The target was RelE, a bacterial protein that represses translation, and the binder was a nanobody. The site on RelE was a helical face with an adjoining strand, where hydrophobic side chains lay among charged ones. Every structure and outcome described here came from computation, with no experimental measurement.

Target sequence: MSYTVVLTNPAKKQIRKLPRSVQEQIIFMLEGLSEDPRPYHSTKLVGHQTAWRIKVGQYRVIYDIFDAELVVSVVRAAHRREVYR

Starting nanobody: QVQLVESGGGLVQAGGSLRLACIASGRTIIRLNVAWFRQAPGKEREFVAAITRYLDTTYYGESVKGRFTISRDNAKNTVYLQMNRLKPEDTAVYFCAADTGGLDGLGSPEGYDFWGQGTQVTVSS

The two are predicted to dock like this:
């Protein structure tokens, strides 16, 4: 069962600012989410119904999983210090 | 397997506009880097524009920068090339190309695995 992975406009803008190598690492990870939106190294965010997080180096990618629609929506990508504040 | 079909070519007077469409099948277009190339008779294939998978970063050849705009419509599984202020020098067969690789080398035809049949654009003076 394959998920469609999309990005919100804020997430696109955030990722475009990152080093090219980090952008490519994030894209590689997004391809993996289409096959498995809850990989072993992902974390469900406490207090959210659909939100999950994956670490990519010093960056965190936040996404929502919508199982009924088979959609993953990437909503944020930021440096670990910025994600907490 | 990815298939690409171009449309929207035709004859237009200098200064006019055309919108080309590249309709993809076999794979969701958000997963593809997509580029437009063009080839005039007797010349090598020239890079026109590209849009990256997922992130929509855009790149343009110097001769079209400011006049052409590439965009993606995920709902229609289509990439568009809006061509404004057309010149006779823009006359060529325009090809849509797609790739599933990384974000480098998007201006080289060798980097693309999938190609459309081409659509003729003719700009009269």
């Amino acid at each position: 069962m394959s998920y469609t992975v999309v990005l919100t406009n804020p997430a696109k803008k955030q990722i475009r600012k990152l080093p090219r190598s980090v952008q490519e690492q994030i894209i590689f990870m997004l391809e993996g989410l289409s096959e498995d939106p809850r990989p072993y190294h992902s974390t469900k965010l406490v207090g959210h119904q659909t939100a999950w997080r994956i670490k990519v180096g010093q960056y965190r990618v936040i996404y929502d999983i919508f199982d009924a629609e088979l959609v993953v929506s990437v909503v944020r990508a930021a440096h670990r210090r910025e994600v907490y504040r | 397997q990815v298939q690409l079909v171009e449309s929207g070519g035709g004859l237009v007077q200098a200064g006019g506009s055309l919108r080309l469409a590249c309709i993809a099948s076999g794979r969701t277009i958000i997963r593809l880097n997509v580029a437009w190339f063009r080839q005039a008779p007797g010349k090598e294939r020239e890079f026109v524009a590209a849009i990256t998978r997922y992130l929509d970063t855009t790149y343009y050849g110097e001769s079209v920068k400011g006049r052409f705009t590439i965009s993606r419509d995920n709902a229609k599984n289509t990439v568009y090339l809006q061509m404004n202020r057309l010149k006779p020098e823009d006359t060529a067969v325009y090809f849509c190309a797609a790739d599933t690789g990384g974000l480098d080398g998007l201006g080289s035809p060798e980097g693309y695995d999938f190609w459309g049949q081409g659509t003729q654009v003719t700009v009269s003076s």

Residues are numbered sequentially along each chain, rather than by an antibody scheme. The site's strand ran from T4 to L7, and its helices supplied hydrophobic I15, I27 and L30, basic K12, R16 and R20, acidic E24 and E31, and polar Q23.

In the starting nanobody, CDR1 placed I30 against target V6 and paired R31 with target E31. In CDR2, R53, Y54 and L55 gathered around target I27, while D56 paired with target K12. In CDR3, L103 lay against target R20, E24 and I27, and D104 formed a salt bridge with R20. Each variant was compared with the template, meaning the best design up to that point.

## Variant 1: positions 55 and 103

After L55I and L103K, the binder was predicted to hold the target more tightly than the starting design did. In CDR2, isoleucine kept leucine's packing on target I15 and I27 and its backbone hydrogen bond to R16, and traded packing on Q23 for R16. In CDR3, K103 made no lasting contact, but the binder's D104 no longer sat near the like-charged target E24. Either the new packing or reduced repulsion could have helped. Both substitutions entered the template.

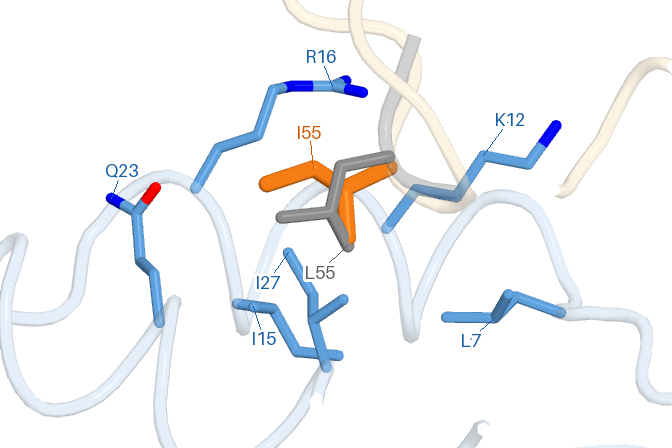
L55I beside target I15, R16, Q23 and I27, with the old side chain gray, the new one orange and target residues blue. The close-ups each come from a single predicted structure, whose polar contacts are dashed; some don't hold up in repeat predictions, and the text doesn't count them.

## Variant 2: positions 102, 104 and 111

The predicted effect of G102P, D104S and G111S on binding was favorable. In CDR3, P102 just grazed target E24, S104 gave up aspartate's faint contact with R20, and position 111 still had no steady contact. The binder's K103 gained a backbone hydrogen bond to R20, while Y54 lost its packing on target L30. These contacts explained little, although replacing flexible glycines may have steadied the loop. All three substitutions were carried forward.

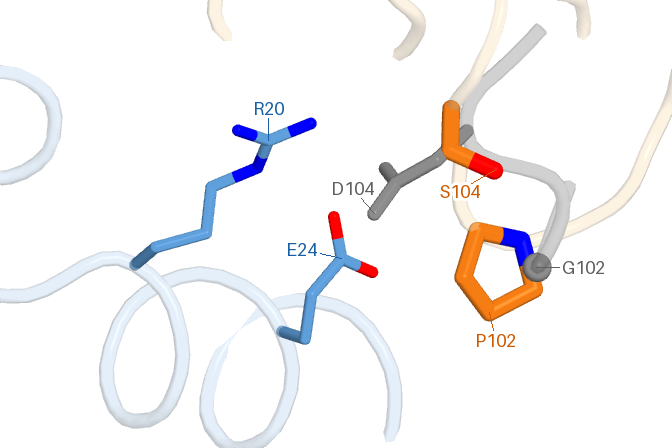
G102P and D104S with target R20 and E24.

## Variant 3: positions 30, 55 and 113

With I30H, I55L and D113R, the binder was expected to bind far less avidly than the template. In CDR1, H30 replaced light contact with the target strand by a hydrogen bond to the V5 backbone. L55 lost isoleucine's packing on target R16, and position 113 in CDR3 had no steady contact before or after. Such modest changes did not account for so large a drop. The template stayed.

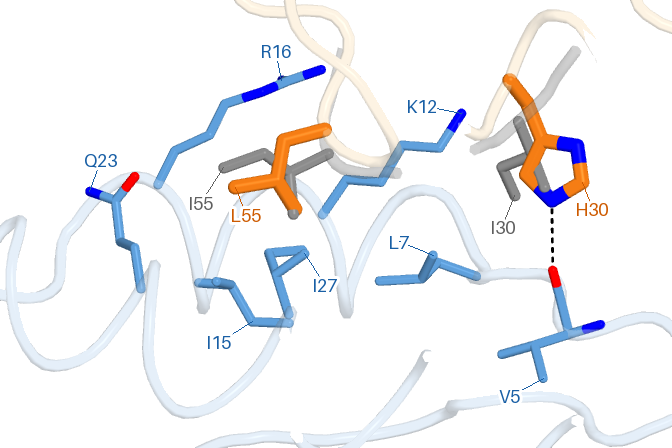
I30H and I55L with target V5, I15, R16 and I27.

## Variant 4: positions 30 and 53

Predicted binding placed I30V with R53E below the template, which was retained. V30 only brushed target V5. In CDR2, R53 had formed a salt bridge with target E24; glutamate still packed on I27 but lost that bridge and sat near E31. Putting a negative charge beside an acidic patch probably cost more than was gained by Y54 returning to target L30.

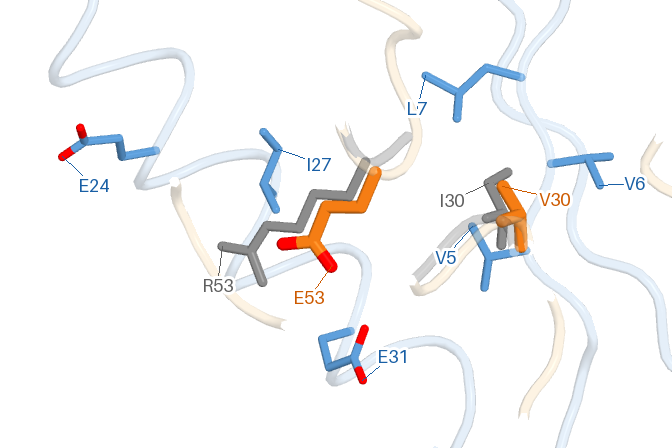
I30V and R53E with target V5, E24, I27 and E31.

## Variant 5: positions 30, 99 and 103

The I30R, D99S and K103L variant showed improved predicted binding. R30 packed on target V6, where isoleucine had made only light contact, and position 99 in CDR3 remained without steady contact. K103 had offered just a backbone hydrogen bond to target R20, whereas leucine packed on R20, E24 and I27 and hydrogen-bonded through the backbone to E24. The nonpolar stems of charged residues can cradle a leucine, which may have helped here.

The binder's R53 also switched its salt bridge from target E24 to E31, and Y54 regained L30. This variant became the template.

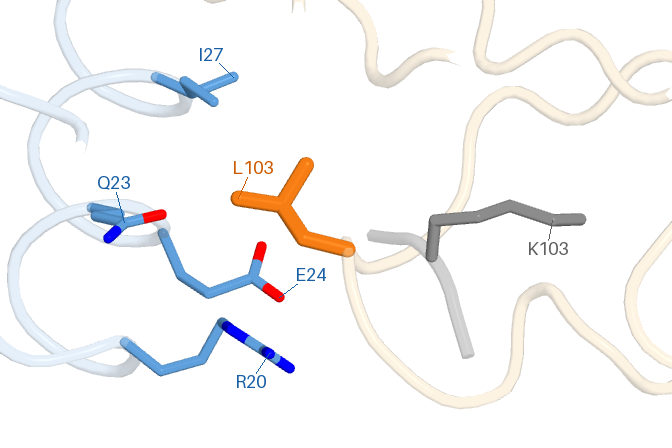
K103L against target R20, Q23, E24 and I27.

## Variant 6: positions 54, 55 and 57

After Y54K, I55T and T57I, the modelled grip was far looser than the template's, and no reliable binding arrangement emerged. Y54 had packed on target L7, I27, L30 and E31 and hydrogen-bonded to E31. I55 had covered I15, R16, Q23 and I27, while T57 only skimmed R16. Charged lysine and small, polar threonine were probably poor covers for this largely hydrophobic surface. None of the three was kept.

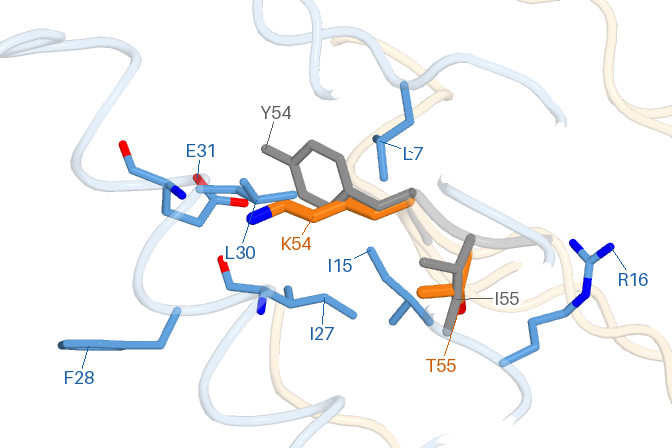
Y54K and I55T, laid onto the template's pose, with target L7, I15, I27, L30 and E31.

## Variant 7: positions 56, 102 and 103

The computed effect of D56Q, P102R and L103H was strongly detrimental, so the template stood. Neutral Q56 lost the salt bridge to target K12. H103 packed on R20 and E24 but no longer on I27, and the binder's Y54 and I55 lost packing on L30 and R16, respectively. R102 did turn proline's glancing contact with E24 into a salt bridge, but that apparently could not offset the losses.

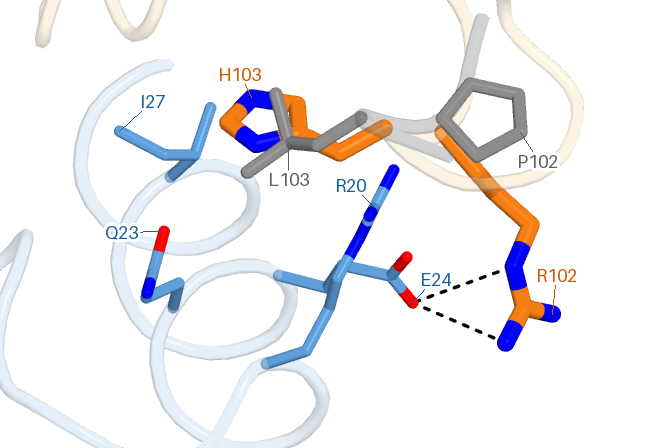
P102R and L103H with target R20, E24 and I27.

## Variant 8: positions 30, 31 and 55

With R30Y, R31N and I55P, the binder was expected to bind much less avidly, and its position on the target was uncertain. R30 had rested on target V6, and R31 had paired with E31, a salt bridge that neutral asparagine cannot make. Proline lacks a backbone NH and restricts loop shape, so it may have disturbed position 55's packing and hydrogen bond to R16. The variant was set aside.

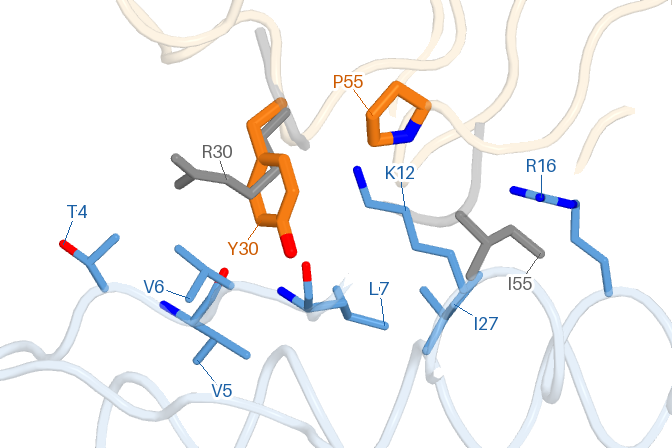
R30Y and I55P, laid onto the template's pose, with target V6, R16 and I27.

## Variant 9: positions 55, 56 and 103

The prediction for I55L, D56P and L103I fell far below the template, without a dependable pose. Proline removed the charge that had paired with target K12 and may have bent CDR2. The other substitutions preserved hydrophobicity but changed side-chain branching at positions that had both packed on target I27. Their shares could not be separated, and none was kept.

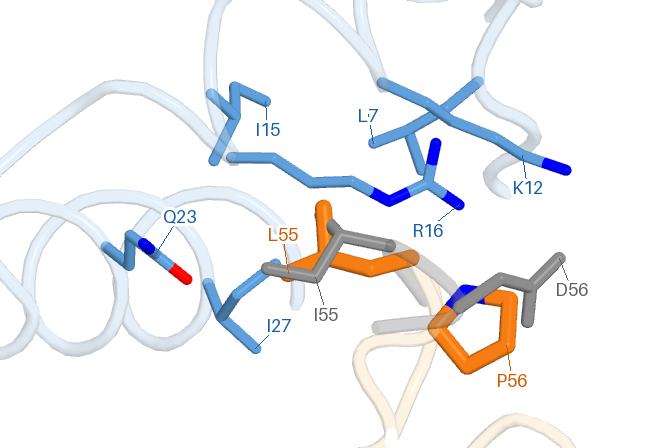
I55L and D56P with target K12, I15, R16 and I27.

## Variant 10: positions 54, 56 and 103

The Y54T, D56S and L103F variant showed sharply reduced predicted binding and could not be placed reliably. Threonine was probably too short to span target L7, I27 and L30 as tyrosine had. Serine could not replace the salt bridge to K12, and phenylalanine added bulk where leucine had fitted against R20, E24 and I27. The template was unchanged.

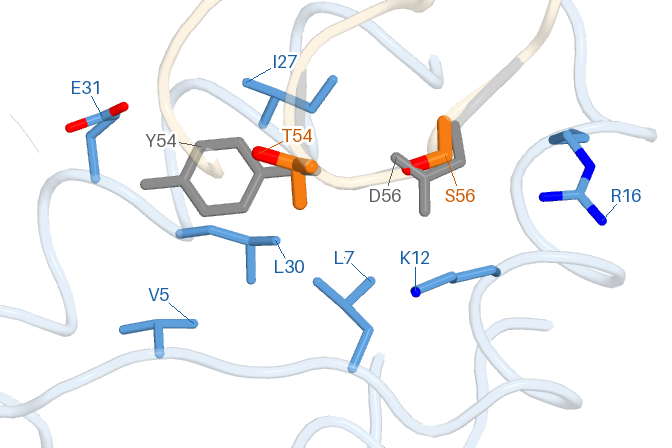
Y54T and D56S, laid onto the template's pose, with target L7, K12, I27 and L30.

## Variant 11: positions 55 and 56

After I55L and D56S, the binder was predicted to hold on far more loosely, with no trustworthy pose. L55 had been compatible with a defined pose in the starting design and variant 3, which pointed toward the loss of D56's pairing with target K12. Leucine could still have contributed, since D56S was never tried alone. Neither was adopted.

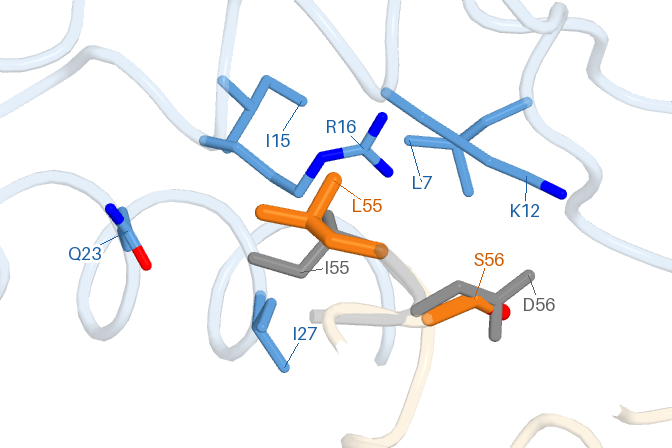
I55L and D56S, laid onto the template's pose, with target K12, I15, R16 and I27.

## Variant 12: positions 31, 55 and 104

The predicted effect of R31L, I55R and S104D was heavily unfavorable, and the pose was unresolved. Leucine removed the charge that had paired with target E31. Arginine brought a long, positive side chain to a position that had packed on hydrophobic I15 and I27, near basic R16, probably a double mismatch. Aspartate returned where serine had only brushed R20 and E24. The template remained.

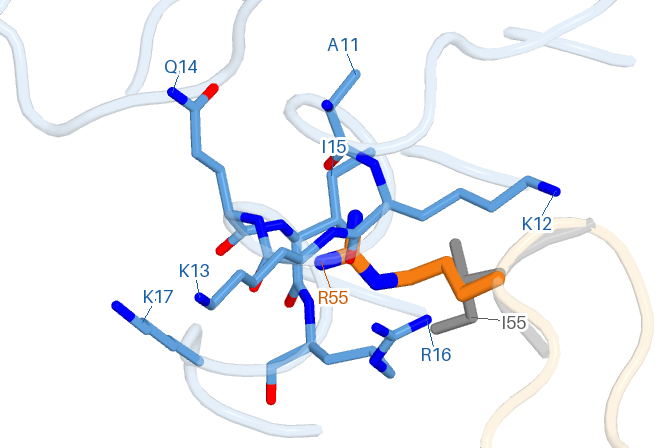
I55R, laid onto the template's pose, with target K12, I15 and R16.

## Variant 13: positions 31, 103 and 104

With R31T, L103V and S104L, the binder was expected to bind far less avidly, and the variant was dropped. T31 lost the salt bridge to target E31. The shorter V103 made a backbone hydrogen bond to R20 but lacked leucine's packing, while L104 only grazed R20. The binder's Y54 also lost L30 and its hydrogen bond to E31. R53 gained a bridge to E24, seemingly too little to make up for the weakening of both CDR1 and CDR3.

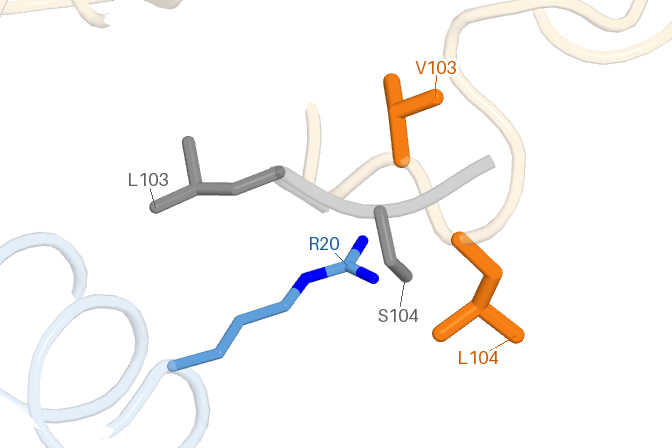
L103V and S104L near target R20, with the template laid onto the variant's pose.

## Variant 14: positions 31, 53 and 103

Computed binding put R31K, R53L and L103A far below the template, which was kept. Both salt bridges to target E31 disappeared: K31 retained a positive charge but only skimmed E31 and S34, and L53 merely packed on I27. A103 scarcely reached R20, and the binder's I55 lost I27. P102 gained packing on target E24 and F28, apparently without compensating. The lysine suggested that charge alone was insufficient at position 31 without arginine's reach.

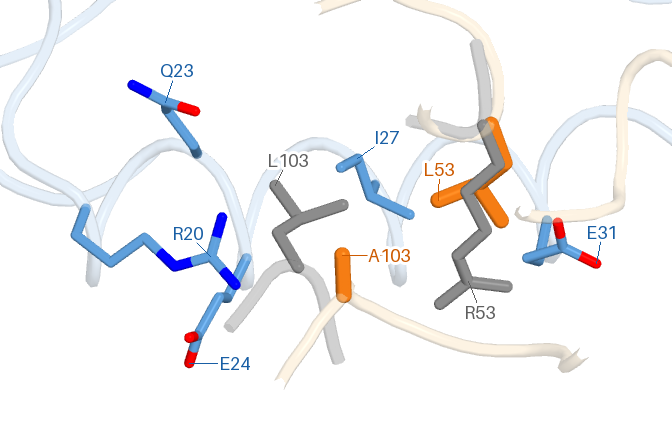
R53L and L103A with target R20, E24, I27 and E31.

## Variant 15: positions 53, 54 and 55

The R53Y, Y54M and I55L variant showed greatly reduced predicted binding, with no settled placement. All three original CDR2 residues had packed on target I27. Their replacements offered nonpolar surface, but not R53's salt bridge or Y54's ring and hydroxyl, which had engaged E31. Hydrophobicity alone therefore seemed insufficient, and the template stayed.

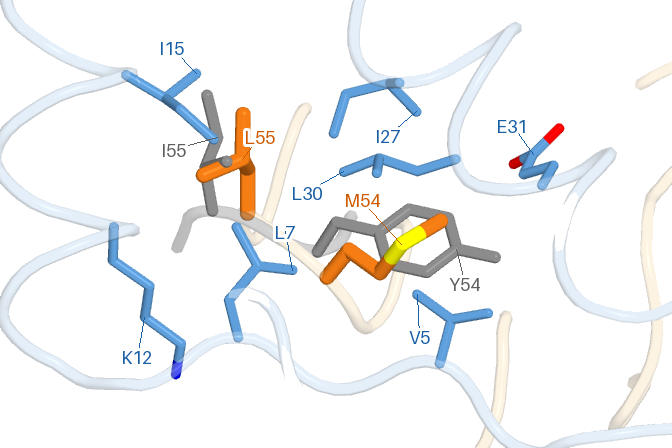
Y54M and I55L with target L7, I15, I27, L30 and E31.

## Variant 16: positions 54 and 59

After Y54R and Y59H, the modelled hold was far looser than the template's, and the pose was unreliable. Arginine could in principle pair with target E31, but was probably ill-suited to L7, I27 and L30. Y59, also in CDR2, had hydrogen-bonded to target R20, which the shorter histidine might not reach. Neither substitution was kept.

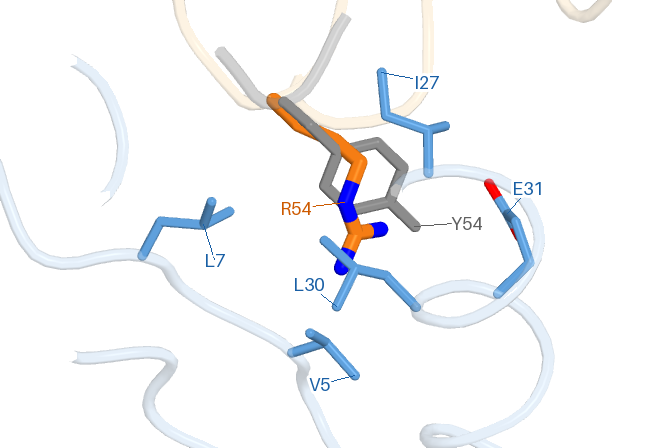
Y54R, laid onto the template's pose, with target L7, I27, L30 and E31.

## The resulting design

Variant 5 was the best overall, with a confidently modelled interface and far better predicted binding than the start. It carried I30R, L55I, D99S, G102P, D104S and G111S, with position 103 back at leucine.

Final sequence: QVQLVESGGGLVQAGGSLRLACIASGRTIRRLNVAWFRQAPGKEREFVAAITRYIDTTYYGESVKGRFTISRDNAKNTVYLQMNRLKPEDTAVYFCAASTGPLSGLGSPESYDFWGQGTQVTVSS

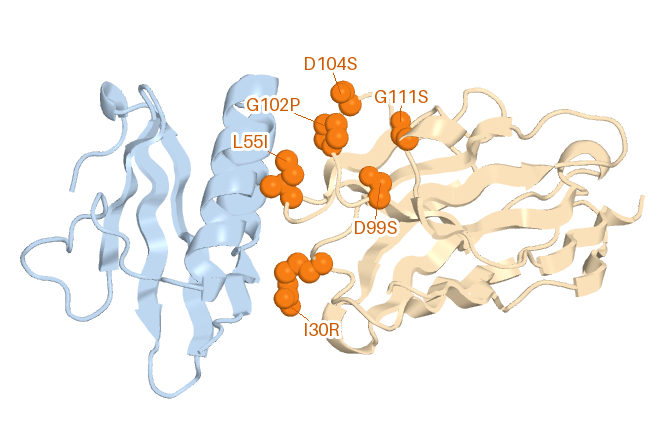
The whole final complex, with the target pale blue, the binder pale orange and side chains that differ from the start as orange spheres.

Because substitutions always came in groups, the preferences at individual positions remained inferences. The predictions favored a hydrophobic center on target I27, covered by the binder's Y54, I55 and L103. Position 54 suited an aromatic ring reaching target L7 and L30, with a hydroxyl for E31. Position 55 suited isoleucine against I15 and R16. Position 103 suited leucine, although lysine was tolerated in earlier templates.

Around that center, the predictions favored complementary charges: arginines at binder positions 31 and 53 for target E31, and aspartate at 56 for target K12. The binder's Y59 added a hydrogen bond to R20, and R30 packed on V6. They disfavored variants that replaced Y54 or I55, removed those salt bridges, put an acid at 53 or proline at 55 or 56, or shrank L103 to valine or alanine.